Redesigning a nanobody against a halobacterial AsnC/Lrp protein

The target is a transcription regulator AsnC/Lrp ligand binding domain-containing protein from Halobacteria.

Target sequence: MVSAFIMIKTVAGKSDELLSAVEESEGITEAHIVAGQYDIIAEATGPEVYDVMQSVATRVRNLEGVSDTRTYICLE

Starting nanobody, numbered sequentially along the chain: QLQLVESGGGLVQAGGSMRLSCAASGTIDYFRVGWHRQAPGKQRELVAKILQHTIKYDDSVKGRFTISRDNTKNTVYLQMNSLKVEDTAVYYCAAEDRRYGGGTYWGQGTQVTVSS

Computed backbone of the complex, before any changes:
């Protein structure tokens, strides 16, 4: 199993609404609203790096209200 | 395979309280766990679900029921207060693996009967 953290930047005023959508996305095991340059941090988990990057992270990036994402694959 | 065992059901008078437990055979850390119920002649409906600290309730139970989880015991609880006759149903525990490609597991159910 592979885990990653996805940092999510939302359009203004959309973080609470988008949190629900992120939590409902397949492969998302945890999500929180955070302070800083990004608005939501999500944990993604799947069998392979490909699943996390090409399926989970891409689906999150395409959610309505997402302006930017950065994905950090966990090595340990 | 993850196995779920419900307990705590039984007979209770209206206005009373009851606590249901759902014990999992393994870790539920990345599972969304919920309670569903099915009254005679009706479809199974969501009662409450919890993923980490995010909780959702059906409107009919909001303010009366509380879902909680203890990951050290791999157990999810449903505290039911101010019970009504319409709460009578078989209550089922469901665990949805939130990891990509994960599945959903169901318990066998526990009967809750609320008498007037």
């Amino acid at each position: 199993m592979v885990s990653a953290f996805i940092m999510i930047k939302t359009v203004a005023g959309k973080s609470d609404e988008l949190l629900s959508a992120v939590e409902e996305s397949e492969g998302i095991t945890e999500a929180h609203i955070v302070a800083g340059q990004y608005d939501i941090i999500a944990e993604a988990t799947g069998p392979e790096v490909y699943d996390v990057m090409q399926s989970v992270a891409t689906r999150v990036r395409n959610l309505e209200g997402v302006s930017d994402t950065r994905t950090y694959i966990c090595l340990e | 395979q993850l196995q779920l065992v419900e307990s705590g059901g039984g007979l209770v008078q209206a206005g009373g309280s009851m606590r249901l437990s759902c014990a999992a055979s393994g870790t539920i850390d990345y599972f969304r766990v919920g309670w569903h119920r099915q009254a005679p002649g009706k479809q199974r409906e969501l009662v409450a679900k919890i993923l980490q600290h995010t909780i959702k309730y059906d409107d009919s139970v909001k303010g009366r029921f509380t879902i909680s989880r203890d990951n050290t015991k791999n157990t999810v609880y449903l505290q039911m207060n101010s019970l009504k006759v319409e709460d009578t149903a078989v209550y089922y525990c469901a665990a949805e693996d939130r990891r990509y490609g994960g599945g959903t597991y169901w318990g066998q159910g526990t009967q809750v009967t609320v008498s007037s």

Every structure and outcome here is a computed prediction, not a laboratory measurement.

The first design is Q52R+Y100T. The binder's Gln52, in CDR2, only grazes target Thr29 and Glu30. Its Tyr100, in CDR3, rests against target Glu26, Pro47, Asp51, Ser55 and Val56, hydrogen-bonds to Ser55 and pairs backbones with Thr45. Predicted engagement of the target wanes sharply, so the starting nanobody remains the current lead. No reliable pose emerges, perhaps because threonine is too short to cover the surface tyrosine occupied.

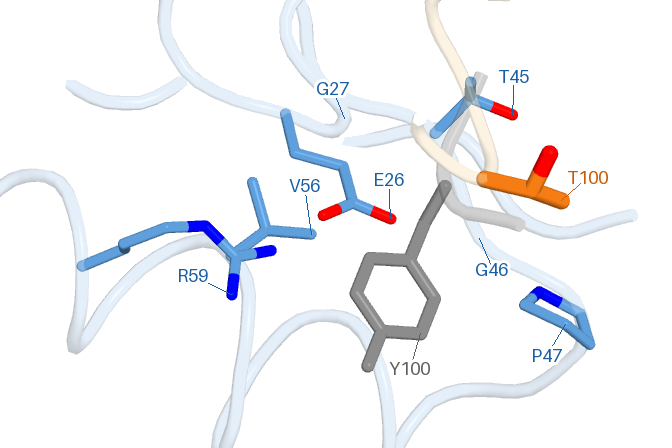
Y100T, with the old side chain gray, the new one orange, and target residues including Glu26, Pro47 and Val56 blue. In every panel, a dashed line is a polar contact in that particular model; a bond that most other predictions lack is treated as absent in the text.

In L51M+R99V, binder Leu51 starts out brushing target Glu23 and Thr29, while Arg99 lies against target Met1 and Thr45. The pair greatly weakens predicted binding, and the binder's placement becomes uncertain. Arginine's long stem can serve as a packing surface, which valine may be unable to replace.

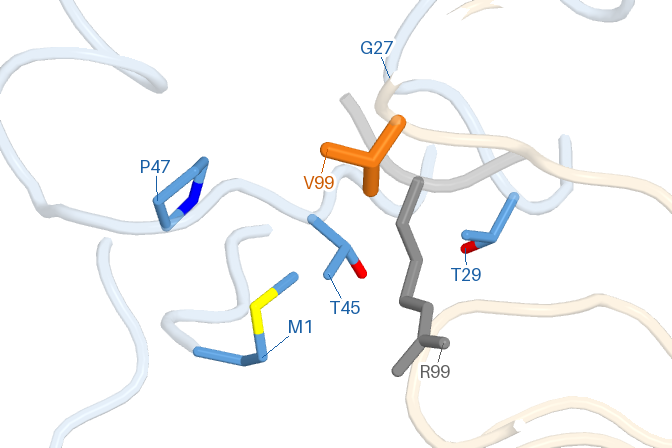
R99V beside target Met1, Thr29 and Thr45.

Q52R+H53E+I55T+Y100T repeats the first pair and also replaces binder His53 and Ile55, neither in steady contact with the target. The change badly hurts modelled binding and yields no dependable complex. The added substitutions evidently cannot make up for the first pair.

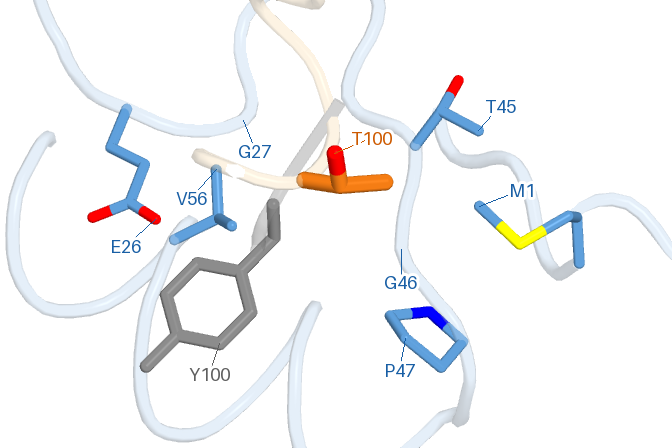
Y100T laid onto the earlier pose, near target Glu26, Pro47 and Val56.

R32N+L51Y+R99N+Y100N replaces binder Arg32, which forms a salt bridge with target Glu24, along with the lightly touching Leu51 and the packed Arg99 and Tyr100. The prediction is a large regression from the current lead, with no settled pose. Short, polar asparagines probably make poor substitutes for the long CDR3 side chains.

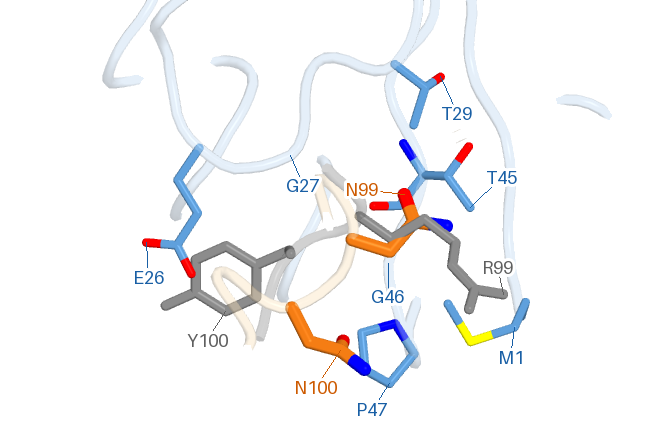
Y100N and R99N laid onto the earlier pose, near target Met1, Thr45 and Pro47.

Next comes L51I+H53Y+R98K+Y100L. Binder Leu51 and His53 offer little contact, while Tyr100 covers the patch around target Pro47. Binder Arg98 hydrogen-bonds to the backbone of target Glu23, Glu24 and Ser25, pairs backbones with Gly27 and leans on Thr29. Swapping in these residues is expected to leave a stronger binder, and this design becomes the current lead.

Ile51 now sits against target Glu23 and Glu24. Tyr53 contacts target Glu23 and His32, hydrogen-bonding to both, and binder Gln52 also settles against that glutamate. Lys98 keeps the contacts with target Gly27 and Thr29, and Leu100 keeps tyrosine's partners except Ser55. Binder Arg32 and Lys49 lose their salt bridges to target Glu24, with Arg32 gaining bonds to the target backbone, and Gly101 loses its bond to target Glu26. Closer CDR2 packing plausibly outweighs these losses, though no single substitution can take the credit.

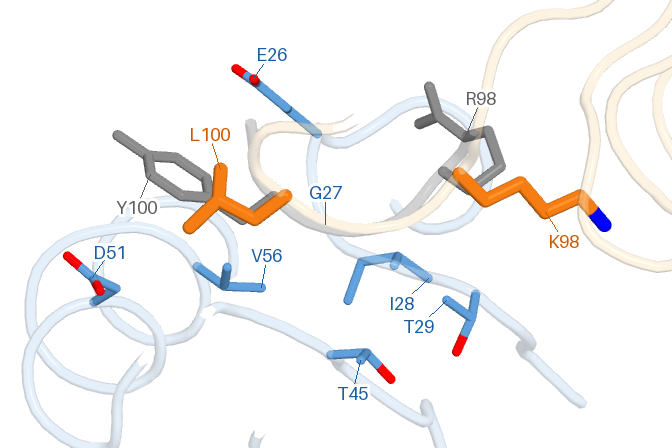
Y100L and R98K among target Glu26, Gly27, Thr29, Thr45 and Val56.

Q52R+L100T is built on this new lead, where Gln52 touches target Glu23 and Glu30 and bonds to the Ala31 backbone, and Leu100 meets target Glu26, Pro47, Asp51 and Val56. The variant shows far poorer predicted binding and cannot be placed reliably. Arginine may crowd the CDR2 contact, or threonine may supply too little nonpolar surface.

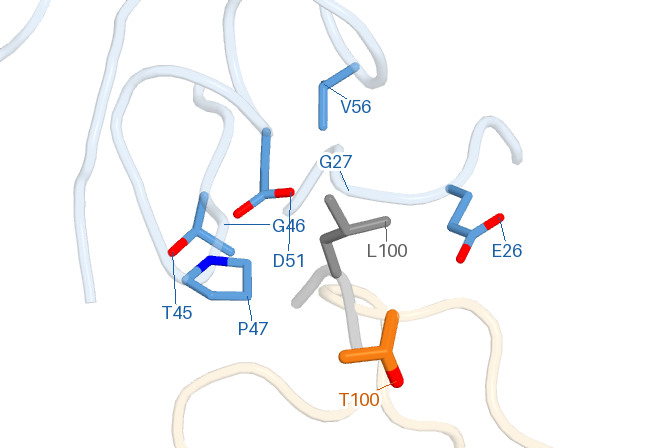
L100T near target Glu26, Pro47, Asp51 and Val56.

Y53H+R99E alters binder Tyr53, which contacts target Glu23 and His32, and Arg99, which lies on target Met1 and Thr45. Computed engagement falls steeply, leaving no clear pose. Histidine presumably gives up tyrosine's contacts, while glutamate brings negative charge toward an already acidic surface.

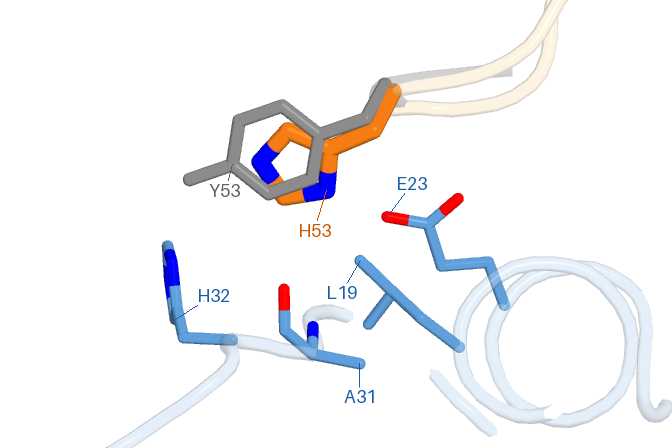
Y53H beside target Leu19, Glu23 and His32.

L100T+G103E changes the leucine on the target's Pro47 patch and a binder glycine with no lasting contact. It severely weakens modelled binding, and no trustworthy arrangement appears. Thr100 is again a suspect, although replacing a flexible glycine with an acid could also disturb CDR3.

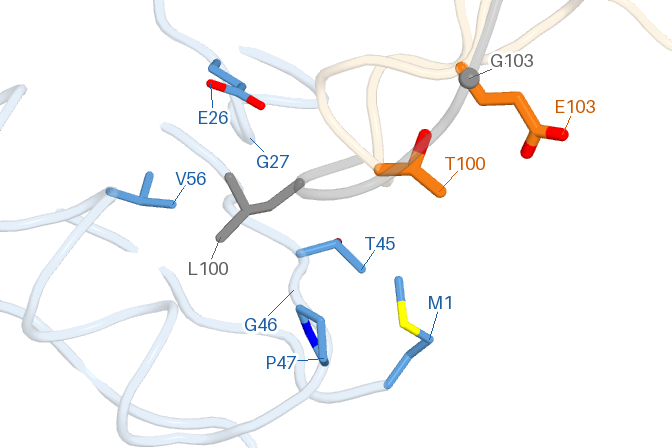
L100T and G103E laid onto the earlier pose, near target Glu26, Pro47 and Val56.

R32A+K56R replaces binder Arg32, now hydrogen-bonded to the backbone of target Glu23, Ser25 and Ile28, and Lys56, which forms a salt bridge with target Glu24. The change greatly helps predicted binding, and both substitutions join the current lead.

Ala32 makes no steady target contact, and Arg56 keeps the salt bridge. Tyr53 now reaches target Leu19, and Lys98 bonds to the backbone of target Glu24. Gln52 trades its packing against target Glu23 and Glu30 for a hydrogen bond from its own backbone to Glu23. Removing bulky Arg32 may let neighboring loops settle, and arginine's broad charged group may suit position 56 better, but the two effects cannot be separated.

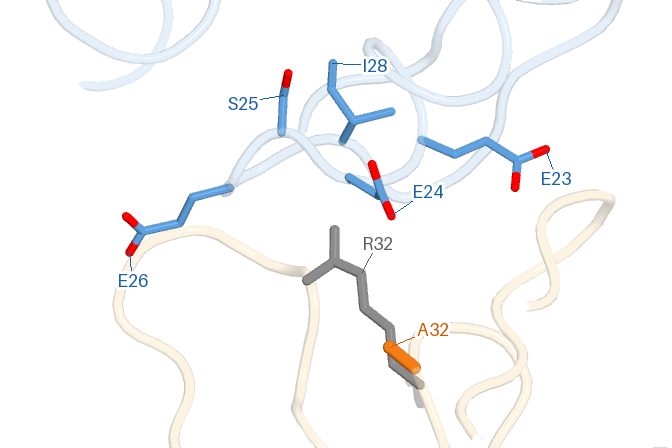
R32A near target Glu23, Glu24, Ser25 and Ile28.

Y53W+T54S+R56A+K98N starts from that lead. Tyr53 contacts target Leu19, Glu23 and His32, Thr54 hydrogen-bonds to target Ser20 and Glu23, Arg56 pairs with target Glu24, and Lys98 bonds to the target backbone at Glu24, Ser25 and Gly27. The computed result is a major step back, without a credible pose. Removing positive charges beside the target's glutamates is one likely cause.

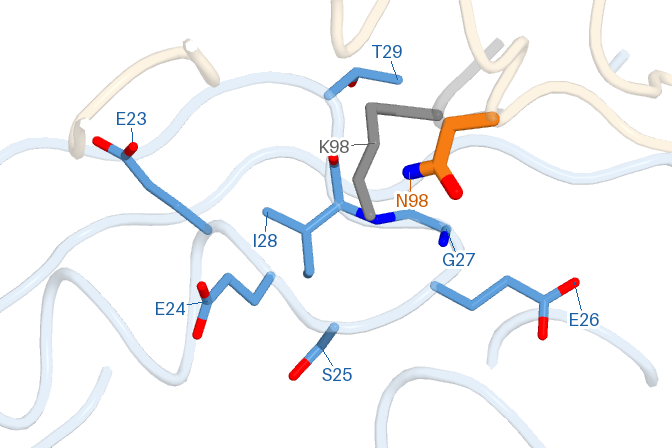
K98N laid onto the earlier pose, near target Glu24, Ser25 and Gly27.

Q52H+T54Y+R99L+L100T replaces binder Gln52 and Thr54, both bonded to target Glu23, plus Arg99 and Leu100, both touching target Thr45. Swapping these in is predicted to leave a much weaker binder. Its position is unresolved, so one can only infer that larger rings disrupt CDR2 hydrogen bonds or that shorter CDR3 side chains lose packing.

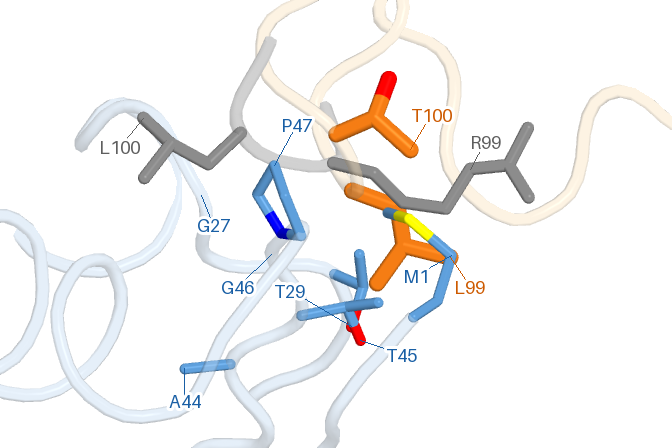
L100T and R99L laid onto the earlier pose, near target Met1, Thr45 and Pro47.

In Q52R+K98R+L100T+G102D, the outgoing Gln52 and Lys98 bond to the target backbone, Leu100 covers target Pro47 and Val56, and Gly102 has no stable partner. The variant shows much poorer modelled binding and no convincing pose. Arg98 was accommodated in the starting nanobody, so suspicion falls more on the other substitutions.

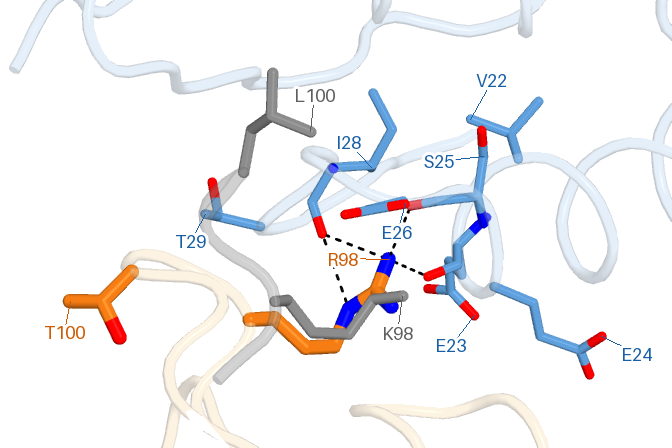
K98R and L100T, with target Glu23, Glu24, Ser25 and Thr29.

R99A+L100T shortens adjacent binder residues, one lying on target Met1, Thr29 and Thr45 and the other on the Pro47 patch. Predicted engagement drops sharply, and the complex is poorly defined. Since CDR2 is unchanged, its contacts seem unable to hold the target without this CDR3 packing.

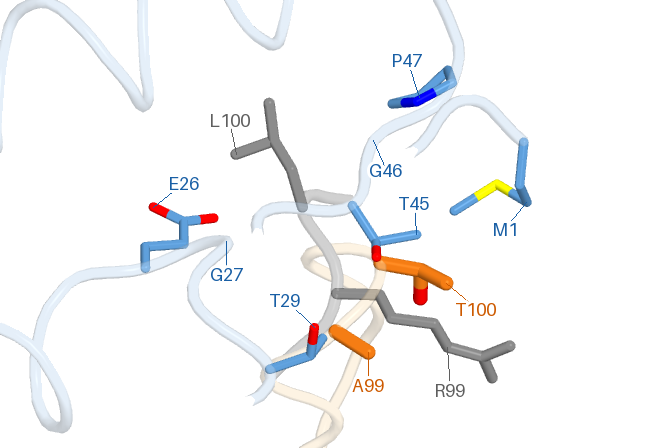
L100T and R99A laid onto the earlier pose, near target Met1, Thr29, Thr45 and Pro47.

I51L+R56K+K98R+L100P restores the starting residues at binder positions 51, 56 and 98, all now contacting target Glu24, and replaces Leu100, whose backbone pairs with target Thr45. The combination strongly weakens computed binding, with no firm placement. Proline lacks a backbone amide hydrogen and restricts loop shape, so it may break that pairing.

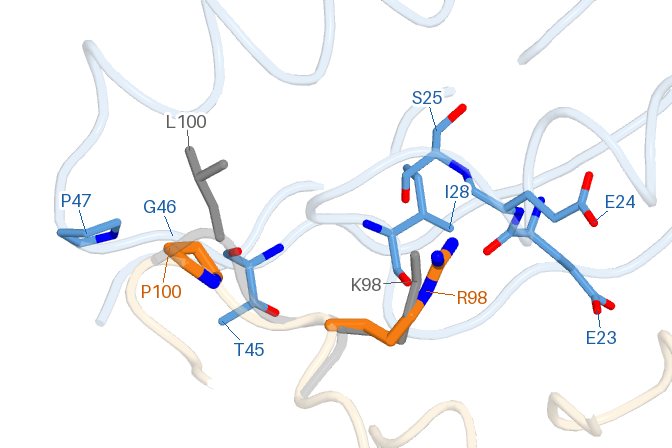
L100P and K98R laid onto the earlier pose, near target Glu24, Thr45 and Pro47.

Y30T+I51L+Y53I+R99L changes binder Tyr30 and Arg99, which both lean on target Thr29, and Ile51 and Tyr53, which both meet target Glu23. The change hurts predicted binding severely. No reliable pose is found even with Leu100 retained, suggesting that the aromatic rings, the arginine or the shape of Ile51 also matter.

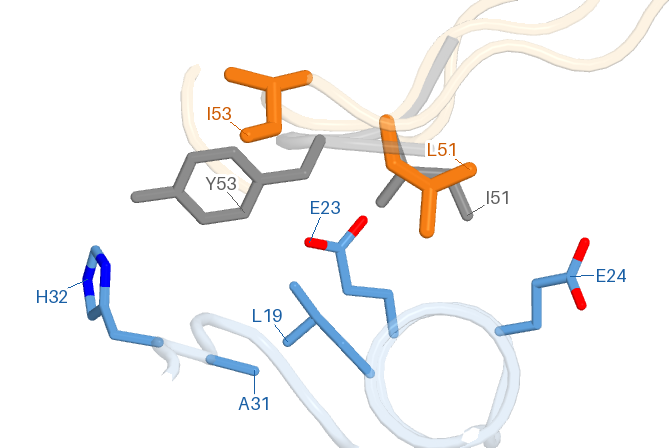
Y53I and I51L laid onto the earlier pose, near target Leu19, Glu23 and His32.

Q52H+L100H puts histidine in place of Gln52, bonded to target Glu23 and Ala31, and Leu100, seated against target Pro47 and Val56. It is modelled as a large regression from the current lead, and its contacts are uncertain. A polar ring may match neither glutamine's hydrogen-bond geometry nor leucine's nonpolar surface.

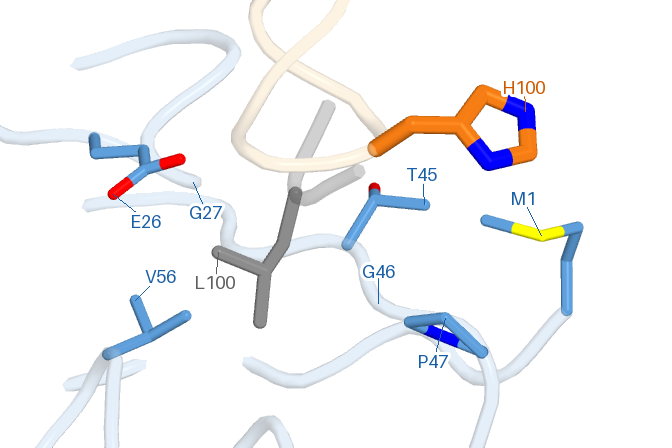
L100H beside target Glu26, Pro47 and Val56.

Y53W+T54Y+R56M+L100F enlarges binder Tyr53 and Thr54, both at target Glu23, neutralizes Arg56 opposite target Glu24, and replaces the leucine on target Pro47. These swaps are expected to leave a far weaker binder, with no dependable pose. Tyrosine fitted at position 100 earlier, so CDR2 crowding or the missing salt bridge seems a likelier cause than phenylalanine.

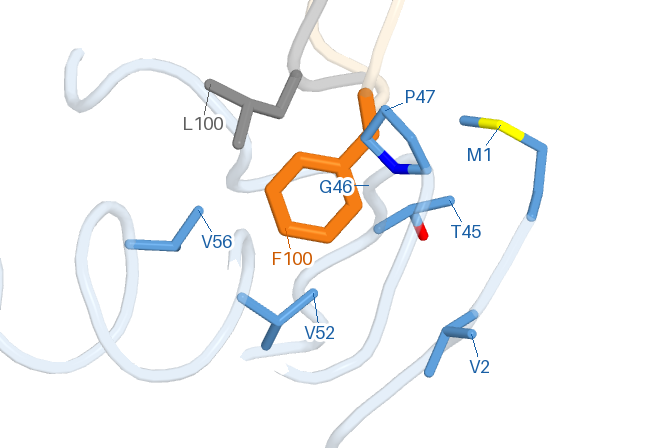
L100F laid onto the earlier pose, near target Pro47, Val52 and Val56.

Q52R+Y53H+K98R+L100T alters binder Gln52 and Tyr53 at target Glu23, along with Lys98 and Leu100, which pair backbones with target Gly27 and Thr45 respectively. The variant shows far poorer computed binding and no clear placement. This fits the other designs combining Arg52 with Thr100, without revealing which substitution matters more.

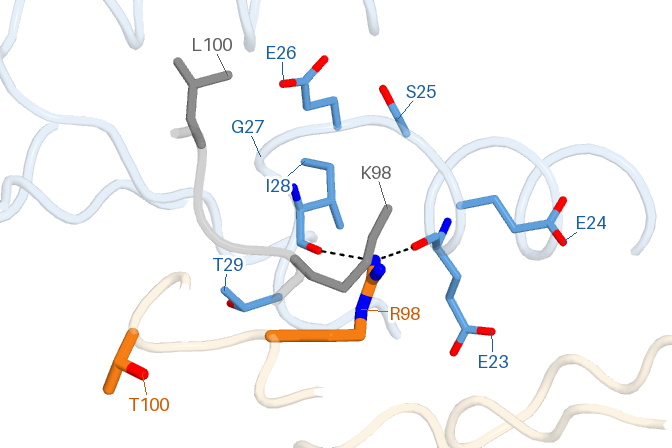
K98R and L100T, with target Glu24, Glu26, Gly27 and Thr29.

Y53N+R56W replaces the binder tyrosine spanning target Leu19, Glu23 and His32 and the arginine paired with target Glu24. Predicted engagement wanes greatly, and the pose is uncertain despite an unchanged CDR3. Asparagine probably cannot span that surface, and tryptophan cannot form the salt bridge.

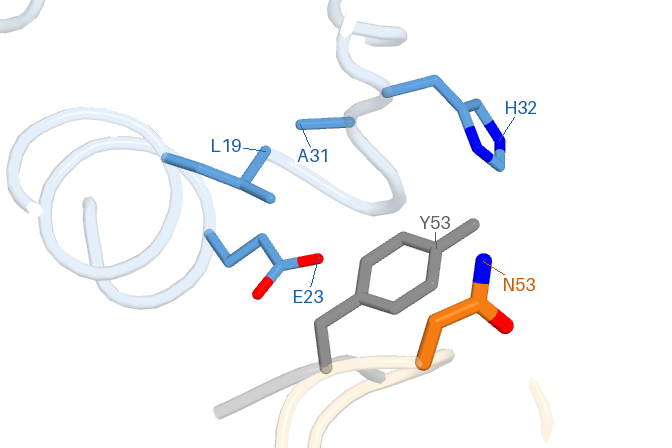
Y53N beside target Leu19, Glu23 and His32.

The best design overall is R32A+L51I+H53Y+K56R+R98K+Y100L. It is predicted to bind far better than the starting nanobody, although confidence in its modelled interface is only moderate.

Final sequence: QLQLVESGGGLVQAGGSMRLSCAASGTIDYFAVGWHRQAPGKQRELVAKIIQYTIRYDDSVKGRFTISRDNTKNTVYLQMNSLKVEDTAVYYCAAEDKRLGGGTYWGQGTQVTVSS

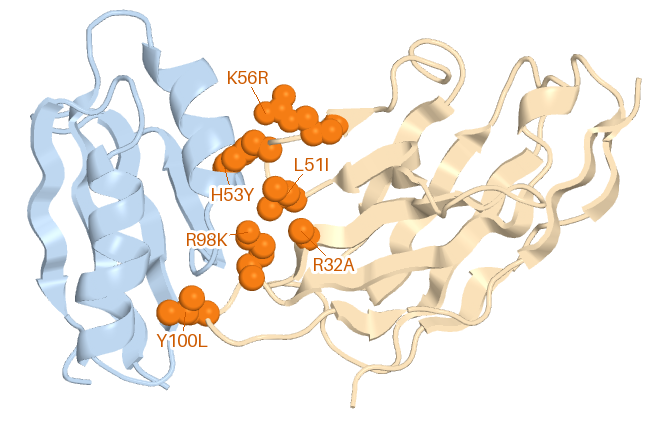
The final complex, with the target pale blue, the binder pale orange and side chains that differ from the start as orange spheres.

The predictions favor a binder that holds the target's acidic Glu23 to Glu26 stretch and its surroundings with both CDR2 and CDR3. In CDR2, they favor nonpolar Ile51, hydrogen-bonding Gln52 and Thr54, a tyrosine at 53 that reaches target Leu19 and His32, and a positive charge at 56 facing target Glu24. In CDR1, Tyr30 rests on target Thr29, and a small residue at 32 is favored in combination with Arg56.

In CDR3, the predictions favor long, basic side chains at 98 and 99 and a sizeable hydrophobic one at 100, leucine in the best design. The backbone at 98 and 100 should stay free to pair with target Gly27 and Thr45.

The predictions disfavor designs that put threonine, asparagine, histidine or proline at binder position 100, replace Gln52, Tyr53 or Arg99, remove the charge at 56 or 98, or add acidic residues to these loops. Because every design changes several residues together, these preferences are inferences from combinations, and none is established for a single substitution.